# A minibinder meets a phenylalanine on YbeY

A phenylalanine stands out from a helix of the endoribonuclease YbeY from the Parcubacteria group, offering an aromatic ring for a 66-residue minibinder to gather around. All structures and outcomes here are computed, so every verdict on binding is a prediction, not a measurement.

The target sequence: MNHLSLTNLTRSELPRLPFRKITEKILSKKYSLSVVFTGNKRAARLNKKYRGKNYAPDVLAFPLSDKSGEIFIAPKAASRQAALFGEPTAKYIGRLFIHGLLHLKGYRHGSKMEHEERKILRRIDS

The starting binder: MSLEELVKEYEKFKAMSPDEEEKWLNSSRIEEKIKFLKRVIRNSGDKEQREEAKEVLRYLLSFRIV

This is the structural model for those sequences.
Amino acid sequence: MNHLSLTNLTRSELPRLPFRKITEKILSKKYSLSVVFTGNKRAARLNKKYRGKNYAPDVLAFPLSDKSGEIFIAPKAASRQAALFGEPTAKYIGRLFIHGLLHLKGYRHGSKMEHEERKILRRIDS
Amino acid sequence: MSLEELVKEYEKFKAMSPDEEEKWLNSSRIEEKIKFLKRVIRNSGDKEQREEAKEVLRYLLSFRIV
Repeated sequence: MNHLSLTNLTRSELPRLPFRKITEKILSKKYSLSVVFTGNKRAARLNKKYRGKNYAPDVLAFPLSDKSGEIFIAPKAASRQAALFGEPTAKYIGRLFIHGLLHLKGYRHGSKMEHEERKILRRIDS
Repeated sequence: MSLEELVKEYEKFKAMSPDEEEKWLNSSRIEEKIKFLKRVIRNSGDKEQREEAKEVLRYLLSFRIV
């Protein structure tokens, strides 16, 4: 069973997603995962500090060890992107979460990762 | 910059190796392309144009997620 921690540093309610069920589909049972919902400003600072990038990301994924990692999600930024795509916010955040998990599992960006994202998102059908 | 040019670029580069794809993203004006695609999605009355812009935008944004 994965050790999963959810921390909400925002004033927004967390989306109703099966975070544990999704995590168990992608990562090993021994993987420890911390998921932090944060504001856009902190997400941008993390992105600058650890990646050297100058934008406010929707999601960041940091492998901490072979069996542990951390995912930061910026729900306000995600909600605006979801609206732009015409998608429910929960579905969009679910896709971001799956993407972060696949990154922690070692997937590289590309068609293989995109196919896996689509398959997993379809199964959880939000 | 035009939606047709960006769609052709997207089709070309998504068929490339991950290394070539990454080189292109690092050498391109990706932020300008993102801004343009968002403008198409918000403002075009043509459903087909909006869906093409969304497809390309999703691709570009996937590289900003780590």

That ring is the target's Phe85, and the binder's fourth helix lies against it. Below, edited residues belong to the binder, and the residues they touch belong to the target.

## p.Arg58Phe and p.Phe63Leu

Arg58 packs on Phe85 and forms a salt bridge with Glu87, but sits near the like-charged Arg95. Phe63 rests on His109. Can this candidate out-bind the starting design?

Yes, the prediction says it can, making it the running best. Phe58 contacts Phe85, Tyr92, Arg95 and Leu96, while Leu63 stays on His109. Wider packing and less repulsion may help, though either edit could be responsible.

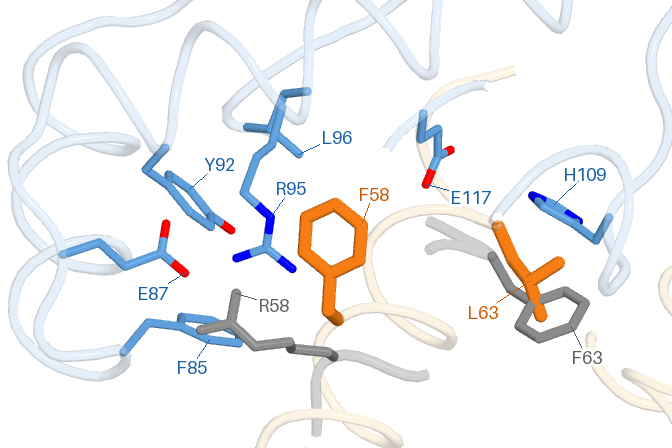
p.Arg58Phe and p.Phe63Leu near Phe85 and His109, with old side chains gray, new ones orange and target residues blue. These views use one predicted model apiece and draw its polar contacts as dashes; the text counts only contacts that most of the models share.

## p.Ser62Phe and p.Val66Gln

Ser62 hydrogen-bonds to His99, while Val66 packs on His103 and makes a backbone hydrogen bond with Arg51. Keep, cut or indifferent?

Cut: predicted binding worsens. The candidate finds no reliable placement, so contacts cannot explain the loss.

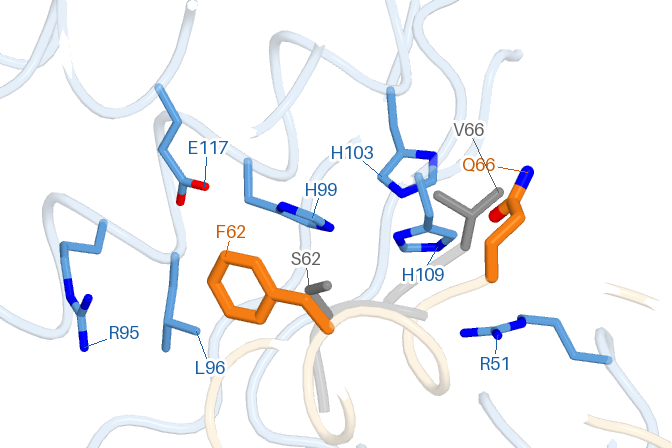
p.Ser62Phe and p.Val66Gln near Arg51, His99 and His103.

## p.Leu63Phe

Leu63 lies against His109. How does restoring phenylalanine compare with the running best?

Predicted affinity matches closely, and Leu63 stays. The binder shifts, putting Phe63 on Arg51, with backbone hydrogen bonds to the target's Val59 and Ala61. The tie hints that Phe58 drove the earlier gain, though the altered pose clouds this.

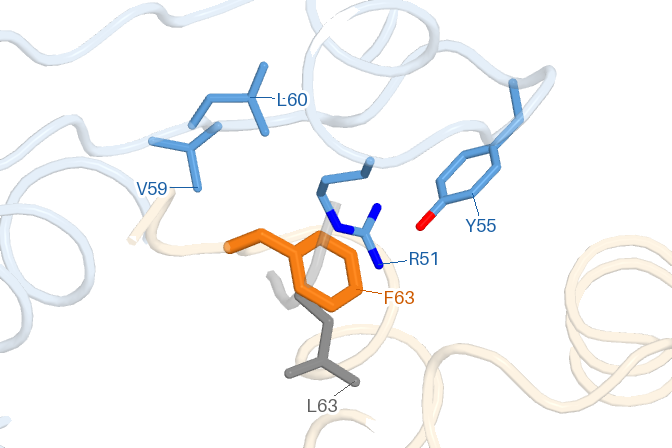
p.Leu63Phe near Arg51, Tyr55 and Val59, with the old binder laid onto the new pose.

## p.Phe58Tyr and p.Leu61Arg

Phe58 and Leu61 both pack on Phe85. Can more polar replacements out-bind the running best?

No, they are predicted to fall short, and the pose is uncertain. Burying a hydroxyl or a charge beside that ring could be costly.

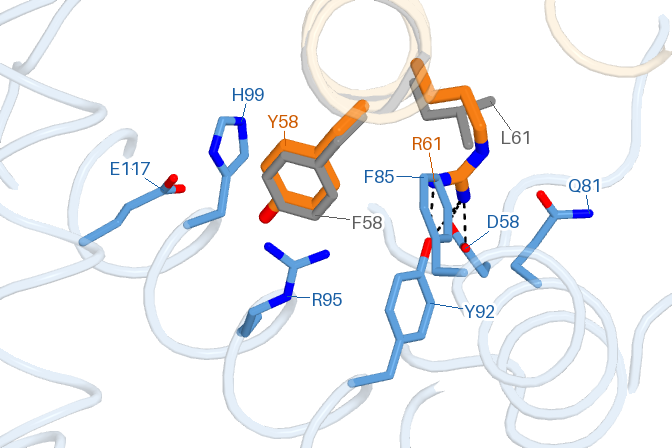
p.Phe58Tyr and p.Leu61Arg near Phe85, Tyr92 and Arg95.

## p.Tyr10Trp and p.Leu57Trp

Tyr10 hydrogen-bonds to Glu114, and Leu57 packs on Phe85. Are two tryptophans a keep, a cut or a matter of indifference?

A cut: modelled binding worsens sharply, and no convincing complex emerges. Either bulky ring may be hard to accommodate.

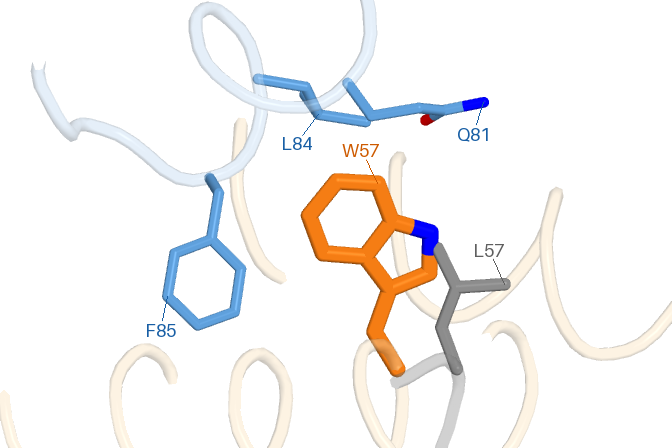
p.Leu57Trp near Gln81, Leu84 and Phe85.

## p.Pro18Glu

Pro18 rests against Arg108. How does glutamate compare in affinity?

It is predicted to be about level, so proline remains. Glu18 adds a salt bridge to Arg108, perhaps worth little because the binder's Glu22 already pairs with that charge.

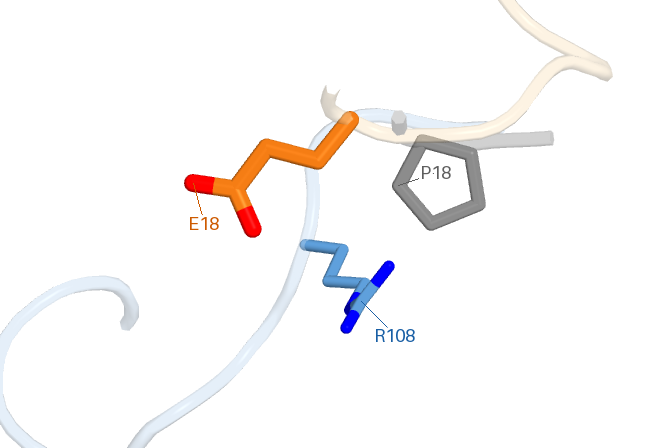
p.Pro18Glu beside Arg108.

## p.Glu21Leu and p.Phe58Arg

Glu21 packs on and hydrogen-bonds to His109, while Phe58 sits against Phe85, Tyr92, Arg95 and Leu96. Can this pair out-bind the running best?

Yes, by prediction, and both edits carry forward. Leu21 packs on His109, Arg58 recovers its bridge to Glu87, and the binder's Asp19 regains one to Arg108. Leucine may suit the histidine's face because it sheds water more cheaply than glutamate, but this candidate cannot separate the edits.

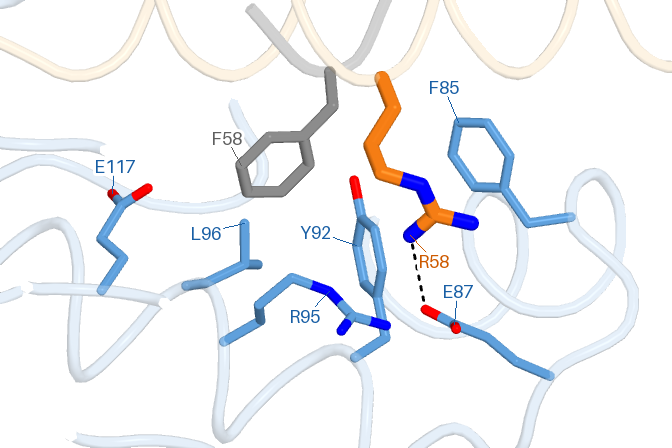
p.Phe58Arg near Phe85, Glu87 and Arg95.

## p.Asp19Asn and p.Leu21Arg

Asp19 pairs with Arg108, and Leu21 covers His109. What is the call: keep, cut or indifferent?

Cut: expected binding drops steeply, with no dependable pose. Removing a negative charge and adding a positive one near Arg108 plausibly turns attraction into repulsion.

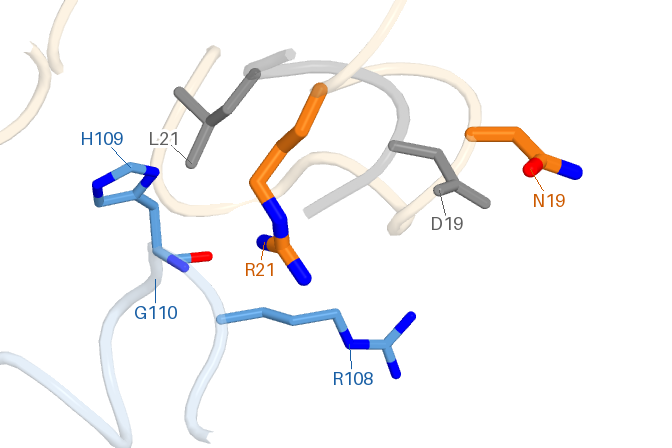
p.Asp19Asn and p.Leu21Arg near Arg108 and His109.

## p.Leu57Met and p.Ser62His

Leu57 touches Phe85, and Ser62 makes backbone hydrogen bonds with His99 and His109. How does this candidate measure up to the running best?

It falls short in predicted affinity. Met57 reaches Leu84 as well as Phe85, and His62 adds packing on Leu96 and His99. These extra contacts leave the decline unexplained.

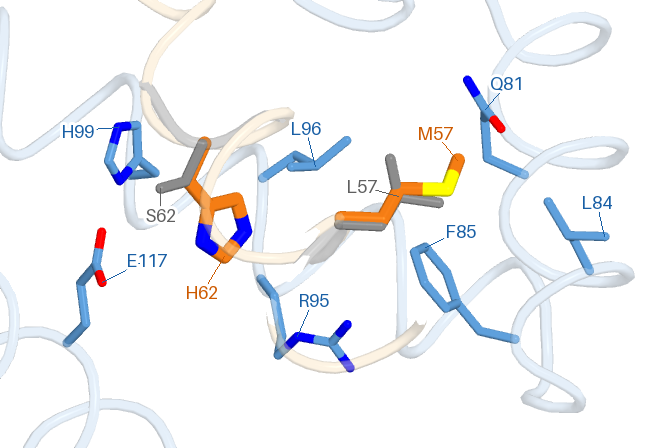
p.Leu57Met and p.Ser62His near Leu84, Phe85, Leu96 and His99.

## p.Ile65Thr

Ile65, in the binder's tail, packs on Val59 and His99 and makes backbone hydrogen bonds with His103 and His109. Can threonine out-bind it?

No, the prediction is a tie, and isoleucine stays. Thr65 keeps those contacts and adds a hydrogen bond to His99, which may offset its smaller nonpolar surface.

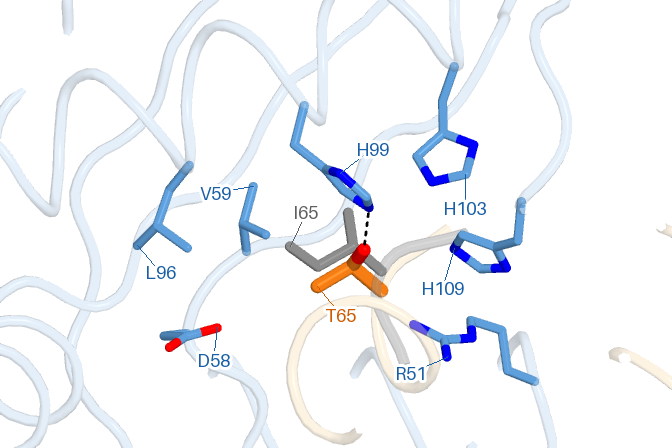
p.Ile65Thr among Val59, His99, His103 and His109.

## p.Glu22Gln and p.Arg42Glu

Glu22 forms a salt bridge with Arg108, while Arg42 only grazes Leu84. Keep, cut or indifferent?

Indifferent: computed binding is flat, and neither edit is adopted. Gln22 has no lasting partner, and Glu42 remains peripheral. The bridge seems dispensable, perhaps because the binder's Asp19 is still available.

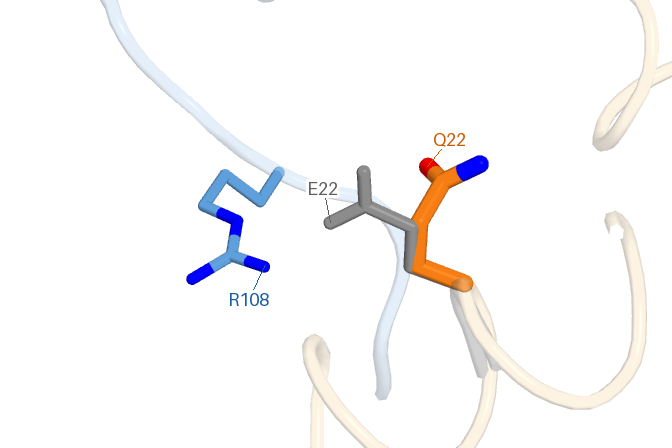
p.Glu22Gln beside Arg108.

## p.Lys38Tyr and p.Ile41Lys

Lys38 and Ile41, on the binder's third helix, both pack on Leu84. How do their replacements compare?

They fall far below the running best in predicted affinity. Tyr38 holds Leu84 and hydrogen-bonds to Gln81, but Lys41 hardly reaches the leucine. Trading a hydrophobic side chain for a charge may be the cost, though neither edit is tested alone.

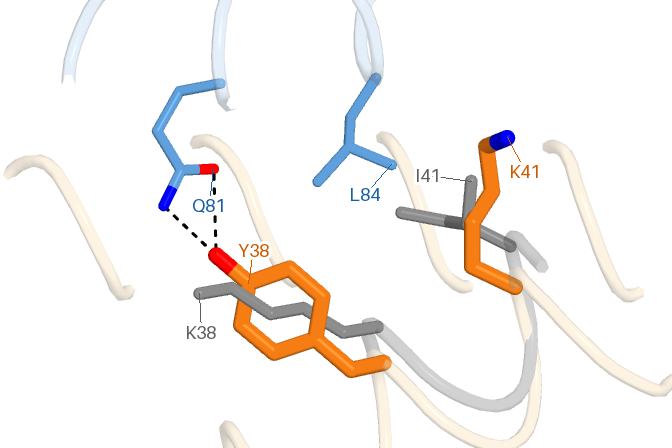
p.Lys38Tyr and p.Ile41Lys near Gln81 and Leu84.

## p.Ser62Phe and p.Val66Gln

This pair returns in a binder that now carries Leu21 and Arg58. Ser62 makes backbone hydrogen bonds with His99 and His109, and Val66 rests on Arg51. Can the candidate out-bind the running best?

Yes, this time it is predicted to, and it takes over. Phe62 keeps the backbone bonds and packs against Tyr92, Arg95, Leu96 and His99, while Gln66 stays on Arg51. Filling that patch may help, but the pair's earlier loss shows that any benefit depends on the rest of the binder.

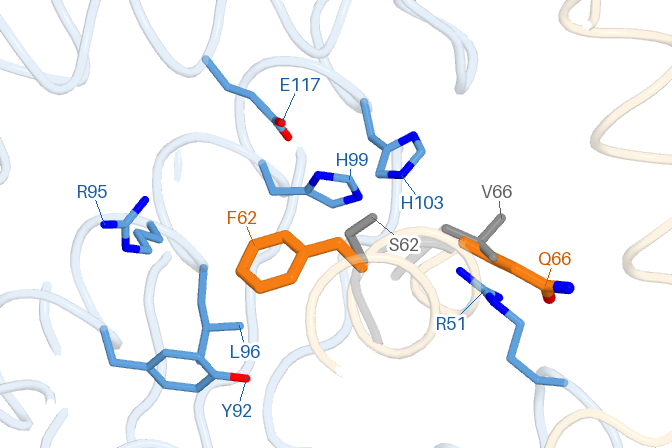
p.Ser62Phe and p.Val66Gln near Arg51, Tyr92, Leu96 and His99.

## p.Leu61Tyr and p.Leu63Lys

Leu61 packs on Phe85, while Leu63 packs on His109 and makes a backbone hydrogen bond with it. Is this a keep, a cut or neither?

A cut: predicted binding worsens greatly, and the binder's position is unresolved. Both sites may prefer compact nonpolar side chains.

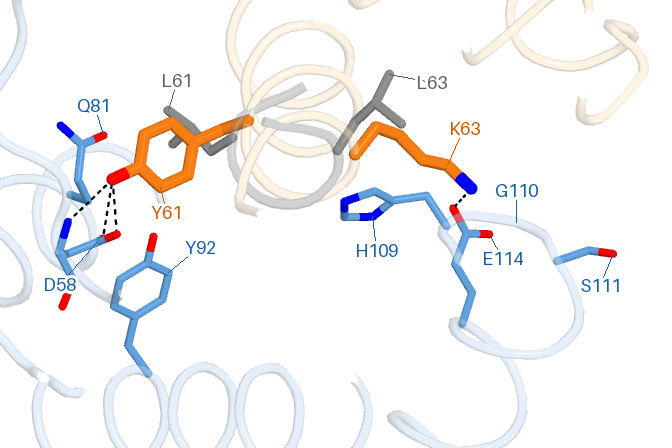
p.Leu61Tyr and p.Leu63Lys near Gln81, Tyr92 and His109.

## p.Leu63Phe

Leu63 still lies on His109, now with Phe62 next to it in the binder. How does phenylalanine compare in this setting?

Its predicted affinity is far lower, with no trustworthy pose. The earlier tie came with a shift of the binder, which the present design may not accommodate.

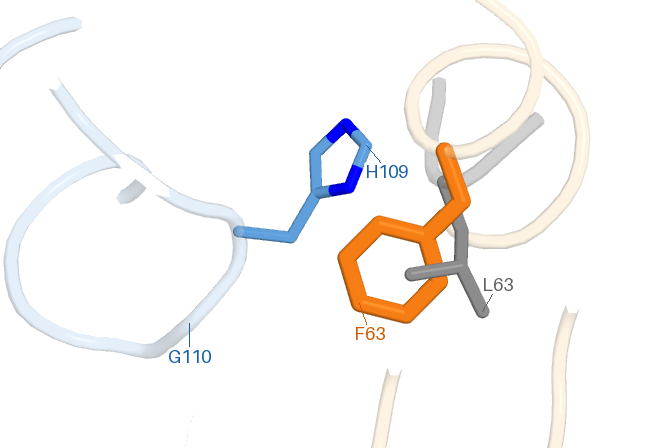
p.Leu63Phe near His109 and Gly110.

## p.Glu31Lys

Glu31 leans on Tyr55. Can reversing its charge out-bind the running best?

No, modelled binding falls short. Lys31 leaves Tyr55 and just brushes Asn54. The lost packing may matter, as may adding positive charge near a stretch of the target rich in lysine and arginine.

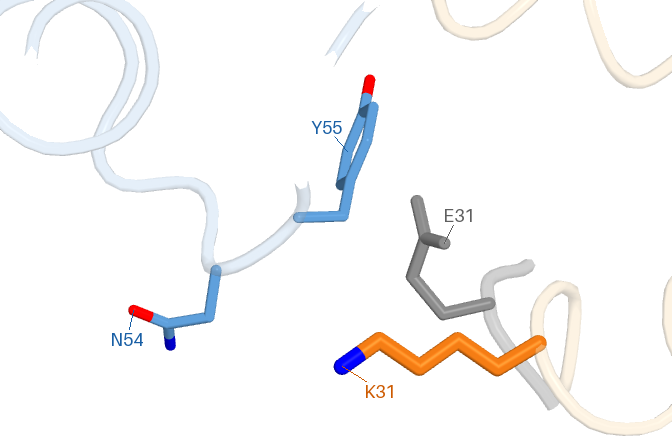
p.Glu31Lys near Asn54 and Tyr55.

## p.Arg58Phe

Arg58 touches Phe85 and pairs with Glu87, close to Arg95. For phenylalanine alone, is the call keep, cut or indifferent?

Keep: predicted binding improves. Phe58 packs on Phe85, Tyr92 and Arg95, and aromatic packing without charge repulsion apparently outweighs the salt bridge. The earlier gain with p.Phe58Arg therefore probably came from Leu21. Indeed, Leu21 is all that separates this candidate from the first, unsuccessful one carrying Phe62 and Gln66.

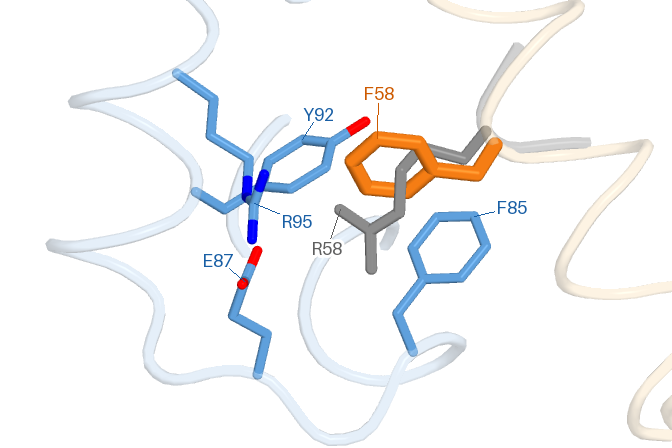
p.Arg58Phe among Phe85, Glu87, Tyr92 and Arg95.

## What this target wants

The overall best carries p.Glu21Leu, p.Arg58Phe, p.Ser62Phe, p.Phe63Leu and p.Val66Gln. It has a confidently modelled interface and is predicted to bind far better than the start.

Its sequence: MSLEELVKEYEKFKAMSPDELEKWLNSSRIEEKIKFLKRVIRNSGDKEQREEAKEVLFYLLFLRIQ

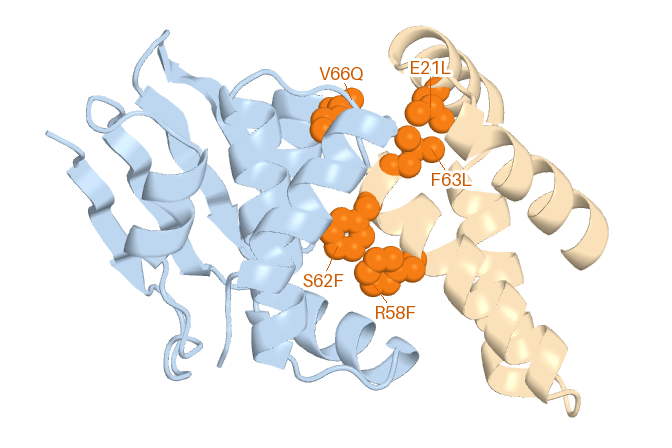
The whole final complex, with the target pale blue, the binder pale orange and side chains that differ from the start as orange spheres.

The predictions favor a nonpolar face on the binder's fourth helix. Leu57, Phe58 and Leu61 surround the target's Phe85, and Phe62 extends the packing across Tyr92, Arg95, Leu96 and His99. They also favor leucines at binder positions 21 and 63 against the target's His109. Phe62 and Gln66 help only as a tested pair, and only with Leu21 present.

At the edges, the predictions favor keeping the binder's Glu31 on Tyr55 and an acid such as Asp19 near Arg108, though an extra salt bridge there adds little. Binder position 65 accepts isoleucine or threonine.

They disfavor lysine at binder position 31 and phenylalanine at 63 in the later design. Positive charges at 21, 41, 61 or 63 and bulky rings at 57 or 61 also look best avoided, although each is seen only alongside another edit.